The target was an IDEAL domain-containing protein from Peribacillus.

Target sequence: MSKKNSYTDLMKKTVMDRQKHNMNYMQNLFIDMLLNEVLLSHSLEKINVRIDHALDTKDEALFQQLSSEKAKLTKRLGT

Starting antibody Fv, numbered sequentially along each chain: VH: EVQLVESGGGLVQPKGSLKLSCAASGFTLSYHTMNWVRQAPGKGLEWVARIMSKSYGGVTYYADSVKDRFTISRDDSQSMLYLQMNNLKTEDTAMYYCVRDLSNYWGQGTSVTVSS VL: DIQMTQSPASLSASVGETVTITCRASGNDVSLLAWFQQKQGKSPQLLVYNTYILEDGVPSRFSGSGSGTQYSLKINSLQPEDFGSYYCQHIQLNSSTFGGGTKLEIK

Predicted complex (target, then binder):
């Protein structure tokens, strides 16, 4: 009788500990997602400014290089 | 350049409804988690709602103060974010801001006044 | 939900001084911590995110720090353009909480 009550208390604690662990895991994934999106978006904005400059100065080699880098960044954002 | 432009604010009576819009430009909305944040006159900032990016299924979250009354939604093809506000209370009177990601871009806000 | 206690509520300081604003979280959950400046009549502007990282274009006299549930924003060599209101934001998956704000006035 008393051992069953102690077992039930242990099971409740185990479930609560697992729920907290899962929430922390999900929050870490969310944080990583936010940071990655912000950092990649900042890089994309900077590349766009550099592309506009390359076009204004007619620097074909720089334009092609930056366009390739932009394509790689855009693919990473979309995944 | 990144721009967020809110609209749809105005004067509304208690228990009324209002739908706010946020037009996004200069970026691809579907890549980003979006938020609504409000500020009552002379008061601090209060987070209202979040809608996750398309990659994360567009899941929505709400502050307890607005849960079951407000609905955040997005139309990524039109680059629009929405906040449907129902059963409005005087406490909902505030400037409402559209905010991208971890709050690195804010719109100029749209004013909502709930008064008899 | 996590409560954020921000202090002081108001602060008066001279140009050239160093000031520190603090936020304390009610729990030690995994989160992002950000700091914002808001000039009167304007939208807030991001200063610091992920506790330590300065947003692009923010002067290096701003810095963020944190340990446990305690977070700080420090402004070295205060300038006239630094007056305004400051807020911390504690960001979690299913919620966000702003501190109550600190109004910084230049003497």
């Amino acid at each position: 009788m008393s051992k069953k009550n102690s077992y039930t208390d242990l099971m409740k604690k185990t479930v609560m500990d697992r729920q907290k662990h899962n929430m922390n895991y999900m929050q870490n994934l969310f944080i990583d997602m936010l940071l990655n999106e912000v950092l990649l978006s900042h890089s994309l904005e900077k590349i766009n400014v550099r592309i506009d400059h390359a076009l204004d100065t007619k620097d074909e080699a720089l334009f092609q290089q930056l366009s390739s880098e932009k394509a790689k960044l855009t693919k990473r954002l979309g995944t | 350049e990144v721009q967020l432009v809110e609209s749809g604010g105005g004067l509304v009576q208690p228990k009324g409804s209002l739908k706010l819009s946020c037009a996004a430009s200069g970026f691809t909305l579907s890549y980003h988690t979006m938020n609504w944040v409000r500020q009552a006159p002379g008061k601090g900032l209060e987070w209202v709602a979040r809608i996750m990016s398309k990659s994360y299924g567009g899941v929505t979250y709400y502050a307890d103060s607005v849960k079951d009354r407000f609905t955040i939604s997005r139309d990524d093809s039109q680059s629009m974010l929405y906040l449907q506000m129902n059963n409005l209370k005087t406490e909902d009177t505030a400037m409402y801001y559209c905010v991208r990601d971890l709050s690195n871009y804010w719109g100029q806000g749209t004013s909502v006044t709930v008064s008899s | 939900d996590i409560q954020m206690t921000q202090s002081p509520a108001s602060l008066s300081a001279s140009v050239g001084e160093t000031v520190t604003i603090t936020c304390r979280a009610s729990g030690n959950d995994v989160s992002l911590l950000a700091w914002f400046q808001q000039k009167q009549g304007k939208s807030p502007q991001l200063l610091v995110y992920n506790t330590y990282i300065l947003e692009d274009g923010v002067p290096s006299r701003f810095s963020g720090s944190g340990s446990g549930t305690q977070y700080s924003l420090k402004i070295n060599s205060l300038q006239p353009e630094d007056f305004g209101s400051y807020y911390c934001q504690h960001i979690q998956l299913n919620s966000s909480t702003f501190g109550g704000g600190t109004k910084l006035e230049i003497k």

All structures, and all gains, losses and neutral effects described here, were computed rather than measured.

The first variant combined VL Ser31→Asp and VL Tyr49→Phe. Ser31 had grazed target Ile31, while Tyr49, a framework residue, had packed against target Leu35. According to the prediction, the pair made the binder far worse at holding the target. No reliable pose emerged. A charge beside hydrophobic Ile31 may have been costly, but the mutations were not tested separately.

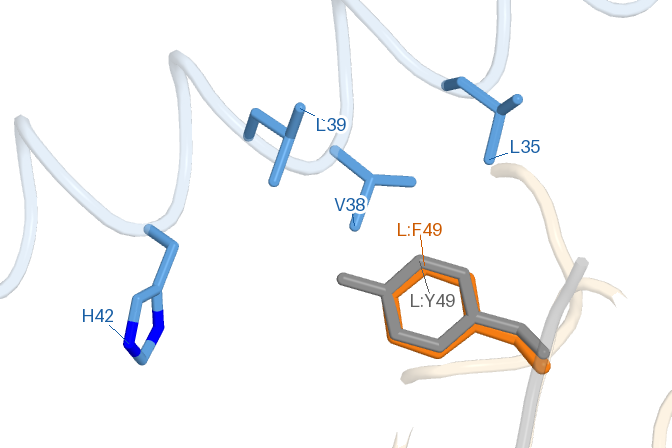
VL Tyr49→Phe with target Leu35, Val38, Leu39 and His42, showing the old side chain in gray, the new in orange and the target in blue. Throughout, dashed lines are the polar contacts of just the one model drawn; the text counts only contacts that most of the models share.

Next came VH Tyr31→Arg and VL Leu32→Trp. The tyrosine had rested on target Leu77 and Gly78, and the leucine on target Ile31, Leu34 and Leu35. This variant looked like a worse binder than the current lead, still the starting design. Its placement was uncertain, though tryptophan may have been too bulky for the leucine's site.

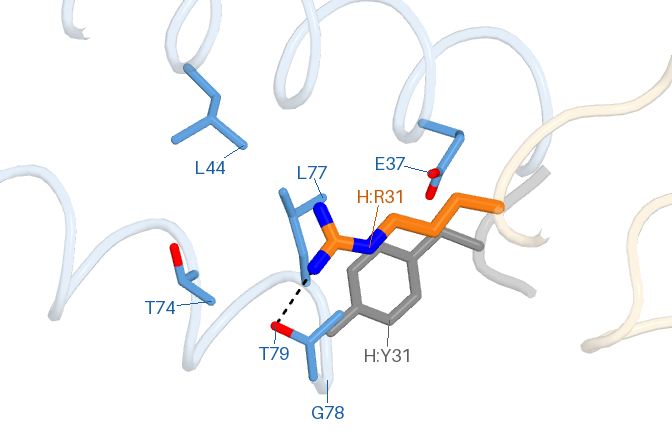
VH Tyr31→Arg near target Thr74, Leu77, Gly78 and Thr79.

VH Leu102→Ile altered a residue lying against target Leu34 and Val38, and VL Asp29→Asn one with no lasting contact. Together they were expected to leave affinity intact. Isoleucine touched the same residues and asparagine remained unengaged, suggesting that the hydrophobic patch accepted either isomer. The lead was unchanged.

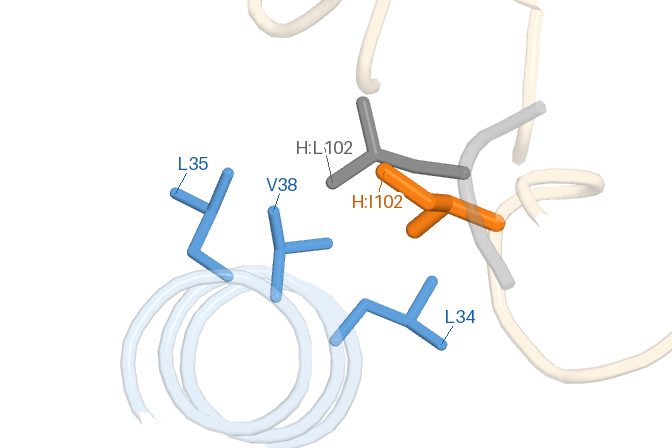
VH Leu102→Ile with target Leu34, Leu35 and Val38.

VH Tyr31→His and VH Tyr56→Met replaced the rings on target Leu77 and Gly78 and on target Met33, respectively. Carrying both, the binder was predicted to attach about as firmly as before. Histidine kept the packing and hydrogen-bonded to the backbone there, while methionine also reached target Leu29 and Phe30. The extra contacts brought no evident benefit, and neither mutation was kept.

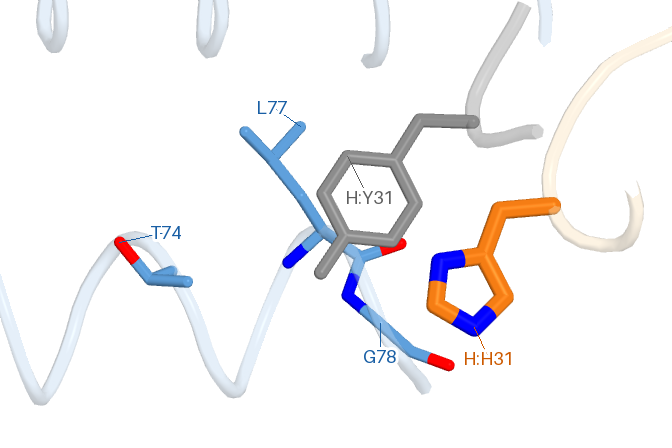
VH Tyr31→His with target Thr74, Leu77 and Gly78.

VH Tyr31→Asp was paired with VL Tyr49→Thr, removing the rings from target Leu77 and Gly78 and from target Leu35. The prediction made this binder far worse at holding the target, with no dependable pose. Both replacements were small and polar, so lost hydrophobic coverage was a plausible cause.

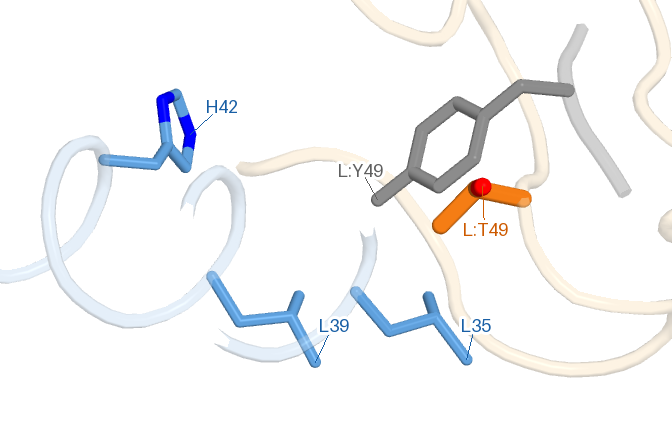
VL Tyr49→Thr with target Leu35, Leu39 and His42.

In the variant with VH Tyr105→His and VL Ser31→Glu, the original tyrosine had hydrogen-bonded to target Glu45 and the serine had brushed target Ile31. The model looked like a worse binder than the current lead and could not be placed with confidence. Histidine may have been too short to reach Glu45, or an acid may again have been unwelcome beside Ile31.

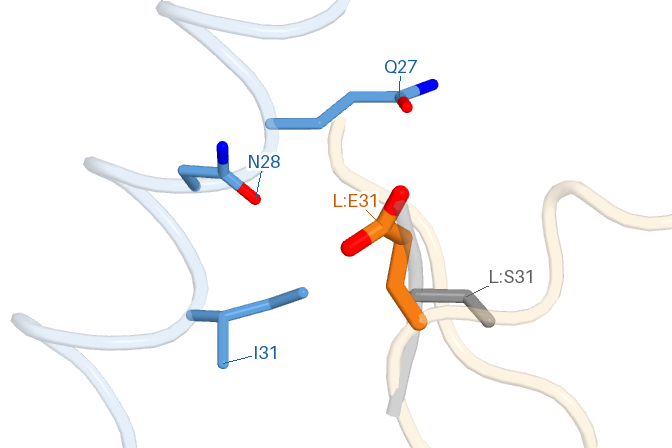
VL Ser31→Glu with target Gln27, Asn28 and Ile31.

VH Tyr56→Arg changed the residue covering target Met33, and VL Asp29→Gly one that made no steady contact. Affinity was expected to stay about the same. Arginine still lay against Met33, presumably using its long aliphatic stem, and glycine made no stable contact. The starting design remained the lead.

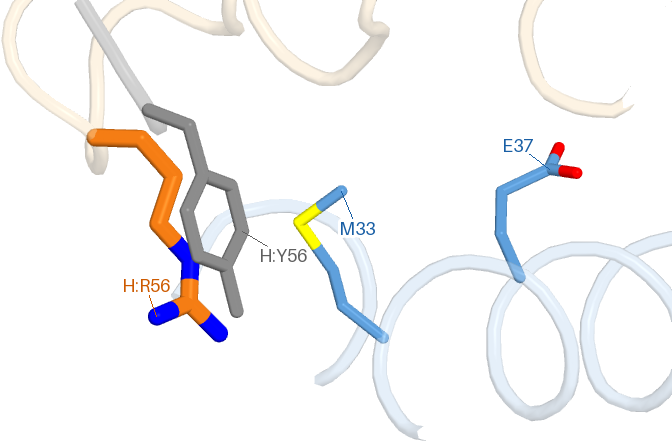
VH Tyr56→Arg with target Met33 and Glu37.

VH Asp101→Trp and VH Leu102→Asn altered neighbors in CDR-H3. The aspartate had sat close to the like charge of target Glu37, and the leucine had packed on target Leu34 and Val38. With these mutations, the binder was predicted to attach less firmly, and no trustworthy pose was found. Any relief of repulsion may have been outweighed by tryptophan's bulk or by a polar amide facing the hydrophobic patch.

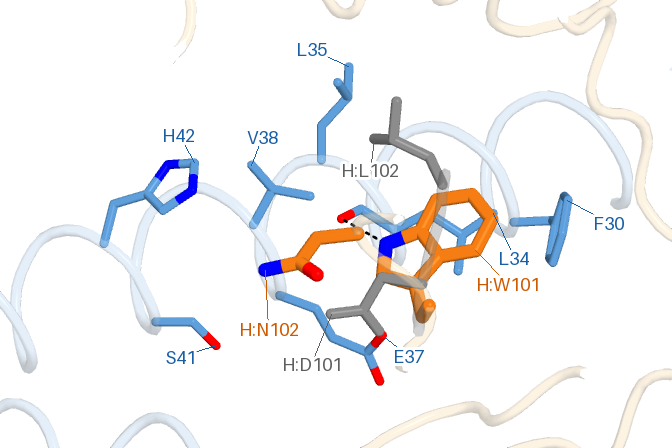
VH Asp101→Trp and Leu102→Asn with target Leu34, Glu37 and Val38.

VH Ser53→Lys and VL Glu55→Leu replaced residues that only skimmed target Glu37 and His42, respectively. According to the prediction, they made the binder better at holding the target. Lysine formed a salt bridge with Glu37, packed on target Met33 and hydrogen-bonded to the backbone of target Leu77, while leucine made no steady contact. A long, positive side chain beside an acid offered the likeliest explanation, although it was not isolated. This variant became the current lead.

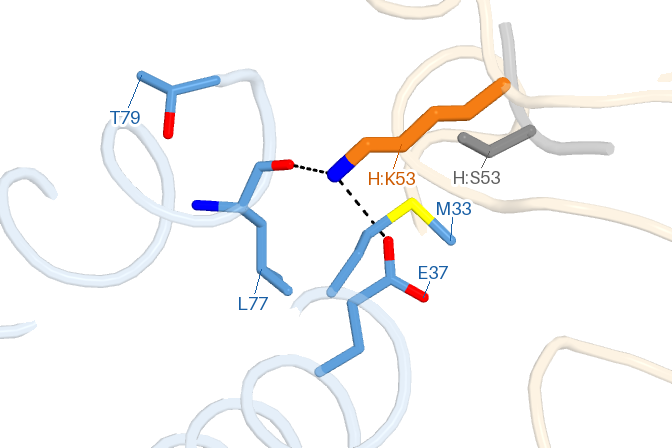
VH Ser53→Lys with target Met33, Glu37, Leu77 and Thr79.

On that background, VH Arg50→Phe and VH Tyr56→Glu changed the residues resting on target Phe30 and Met33. The variant looked like a worse binder than the current lead in the model. Both contacts survived, but VH Leu102 and VL Leu32 lost their packing on target Leu34. The mutations may therefore have disturbed the fit beyond their own sites.

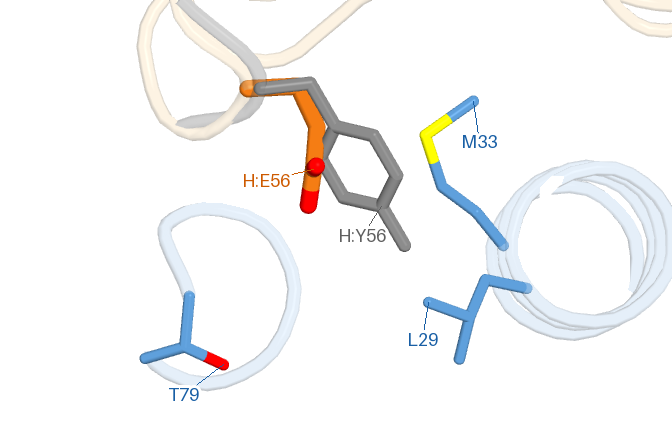
VH Tyr56→Glu with target Leu29, Met33 and Thr79.

VL Val30→Ile and VL Ser31→Ala came next. In the current lead, valine lay against target Asn24 and Gln27, and serine lightly touched target Ile31. The pair was expected to raise affinity. Isoleucine also reached target Asn28, and alanine grazed Gln27 and Ile31. Gln27 gained hydrogen bonds to the backbone of VL Ile91 and Leu93 while losing one to VL Gln92. A slightly larger, less polar surface probably fitted the helix better, and both mutations were carried forward.

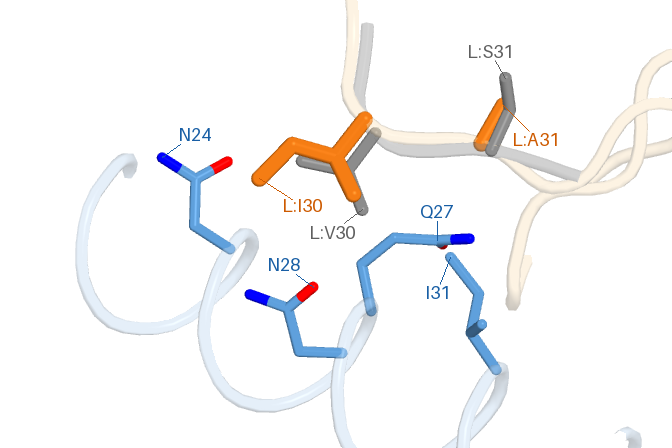
VL Val30→Ile and Ser31→Ala with target Asn24, Gln27, Asn28 and Ile31.

VH Arg100→Ser was combined with VL Tyr49→Ile. The arginine had formed a salt bridge with target Glu37 and a hydrogen bond with target Ser41, and the tyrosine had covered target Leu35 and Val38. This binder was predicted to attach less firmly. Serine made no lasting contact and isoleucine retained only Leu35, so either the missing charge or the missing ring could have been responsible.

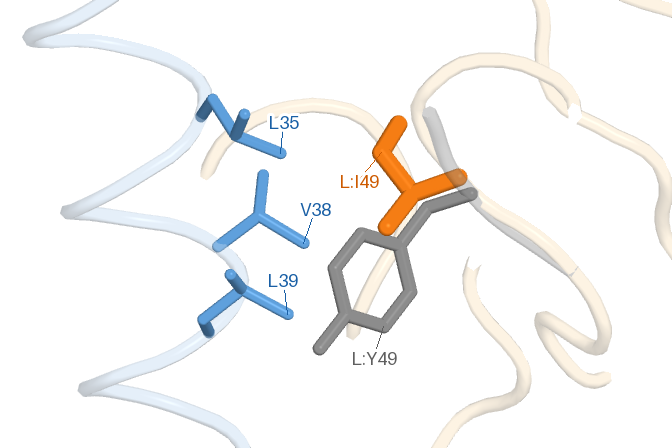
VL Tyr49→Ile with target Leu35, Val38 and Leu39, the old binder overlaid on the new pose.

VH Asp101→Val changed the acid pressed against target Glu37, and VL Tyr52→Asn a residue without steady contact. By the prediction, the binder became better at holding the target. Valine packed on target Leu34 and VH Thr33 gained hydrogen bonds to Glu37, while asparagine stayed unengaged. Removing the repulsion with a compact hydrophobic residue, unlike the earlier tryptophan, probably explained the gain, though the pair was not separated. This became the current lead.

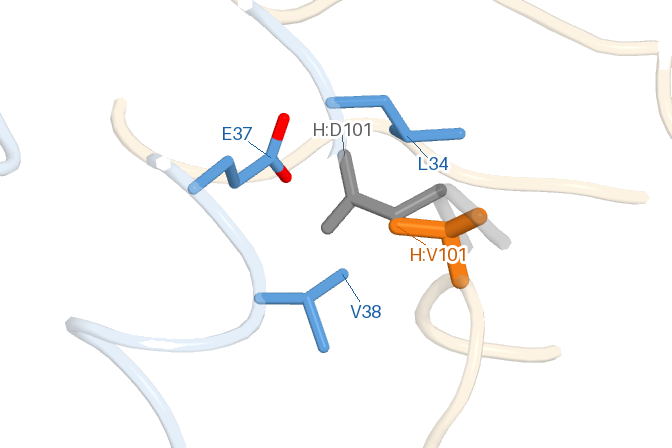
VH Asp101→Val with target Leu34, Glu37 and Val38.

VH Tyr105→Arg and VL Leu55→Phe followed. The tyrosine had packed against and hydrogen-bonded to target Glu45, and the leucine had by now settled on target His42. In the model, the variant looked like a worse binder than the current lead. Arginine formed a salt bridge with Glu45 and phenylalanine lay on target Val38, but VH Thr33 lost its hydrogen bonds to target Glu37. The new charge pair apparently did not repay the lost contacts.

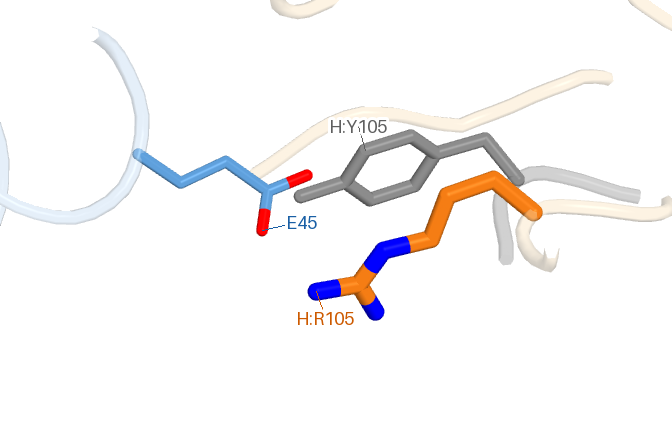
VH Tyr105→Arg with target Glu45.

VL Tyr49→Phe returned, this time with VL Leu93→Val. The tyrosine now spanned target Leu35, Val38, Leu39 and His42, while the leucine touched target Met26 and Phe30 and made a backbone hydrogen bond to target Gln27. Affinity was expected to remain intact. Phenylalanine kept the ring's contacts, and valine packed on Gln27 and Phe30. The hydroxyl thus seemed dispensable, pointing to VL Ser31→Asp as the first variant's problem, albeit on a different background. The lead was retained.

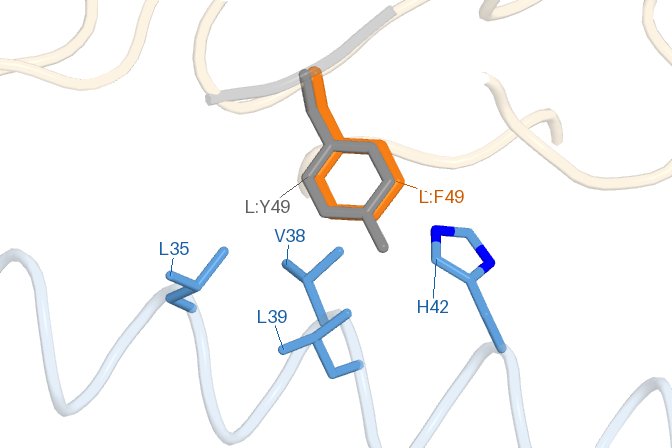
VL Tyr49→Phe with target Leu35, Val38, Leu39 and His42.

VH His32→Phe changed a residue loosely touching target Glu37, Ser41 and Leu77, and VL Ile30→Val shortened the one on target Asn24, Gln27 and Asn28. Carrying both, the binder was predicted to attach less firmly. Phenylalanine packed on Leu77, but valine missed Asn28 and VH Thr33 lost its hydrogen bonds to Glu37. Either loss could have mattered.

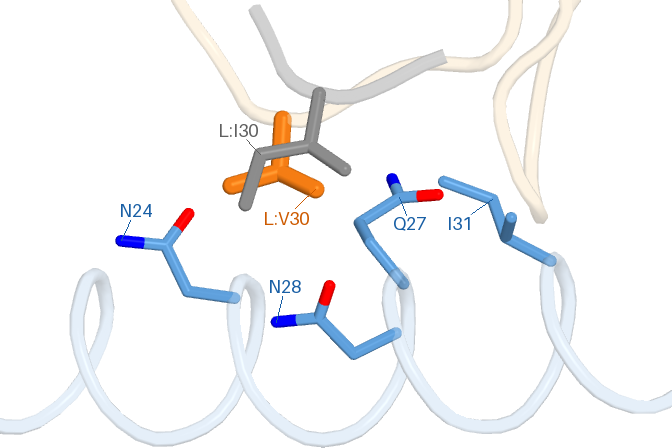
VL Ile30→Val with target Asn24, Gln27, Asn28 and Ile31.

The best design therefore carried VH Ser53→Lys and Asp101→Val with VL Val30→Ile, Ser31→Ala, Tyr52→Asn and Glu55→Leu. It was predicted to bind far better than the starting design, with moderate confidence in its interface.

Final sequence: VH: EVQLVESGGGLVQPKGSLKLSCAASGFTLSYHTMNWVRQAPGKGLEWVARIMKKSYGGVTYYADSVKDRFTISRDDSQSMLYLQMNNLKTEDTAMYYCVRVLSNYWGQGTSVTVSS VL: DIQMTQSPASLSASVGETVTITCRASGNDIALLAWFQQKQGKSPQLLVYNTNILLDGVPSRFSGSGSGTQYSLKINSLQPEDFGSYYCQHIQLNSSTFGGGTKLEIK

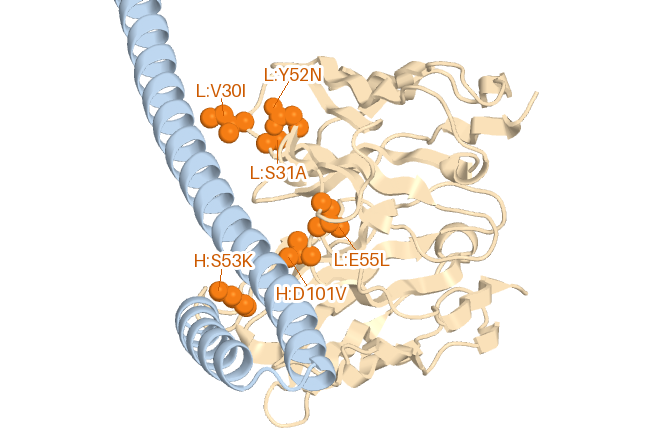
The final complex, with the target in pale blue, the binder in pale orange and side chains differing from the start as orange spheres.

Overall, the predictions favored nonpolar coverage of the target's helical face from Phe30 to Leu39. This meant medium-sized aliphatic residues at VL 32, VH 101 and VH 102, and an aromatic ring at VL 49. Beside target Asn24, Gln27 and Asn28, they favored isoleucine at VL 30 with a small, uncharged neighbor at VL 31.

Target Glu37 and Glu45 were best served by basic or hydrogen-bonding partners: VH Lys53, Thr33, Arg100 and Tyr105. VH Tyr31 covered target Leu77 and Gly78, where histidine was also tolerated, and VH 56 accepted tyrosine, methionine or arginine against target Met33.

The predictions disfavored acids at VL 31 or close to target Glu37, tryptophan at VL 32 or VH 101, and small polar residues over the hydrophobic face. Because the mutations came in pairs, these preferences remained inferences.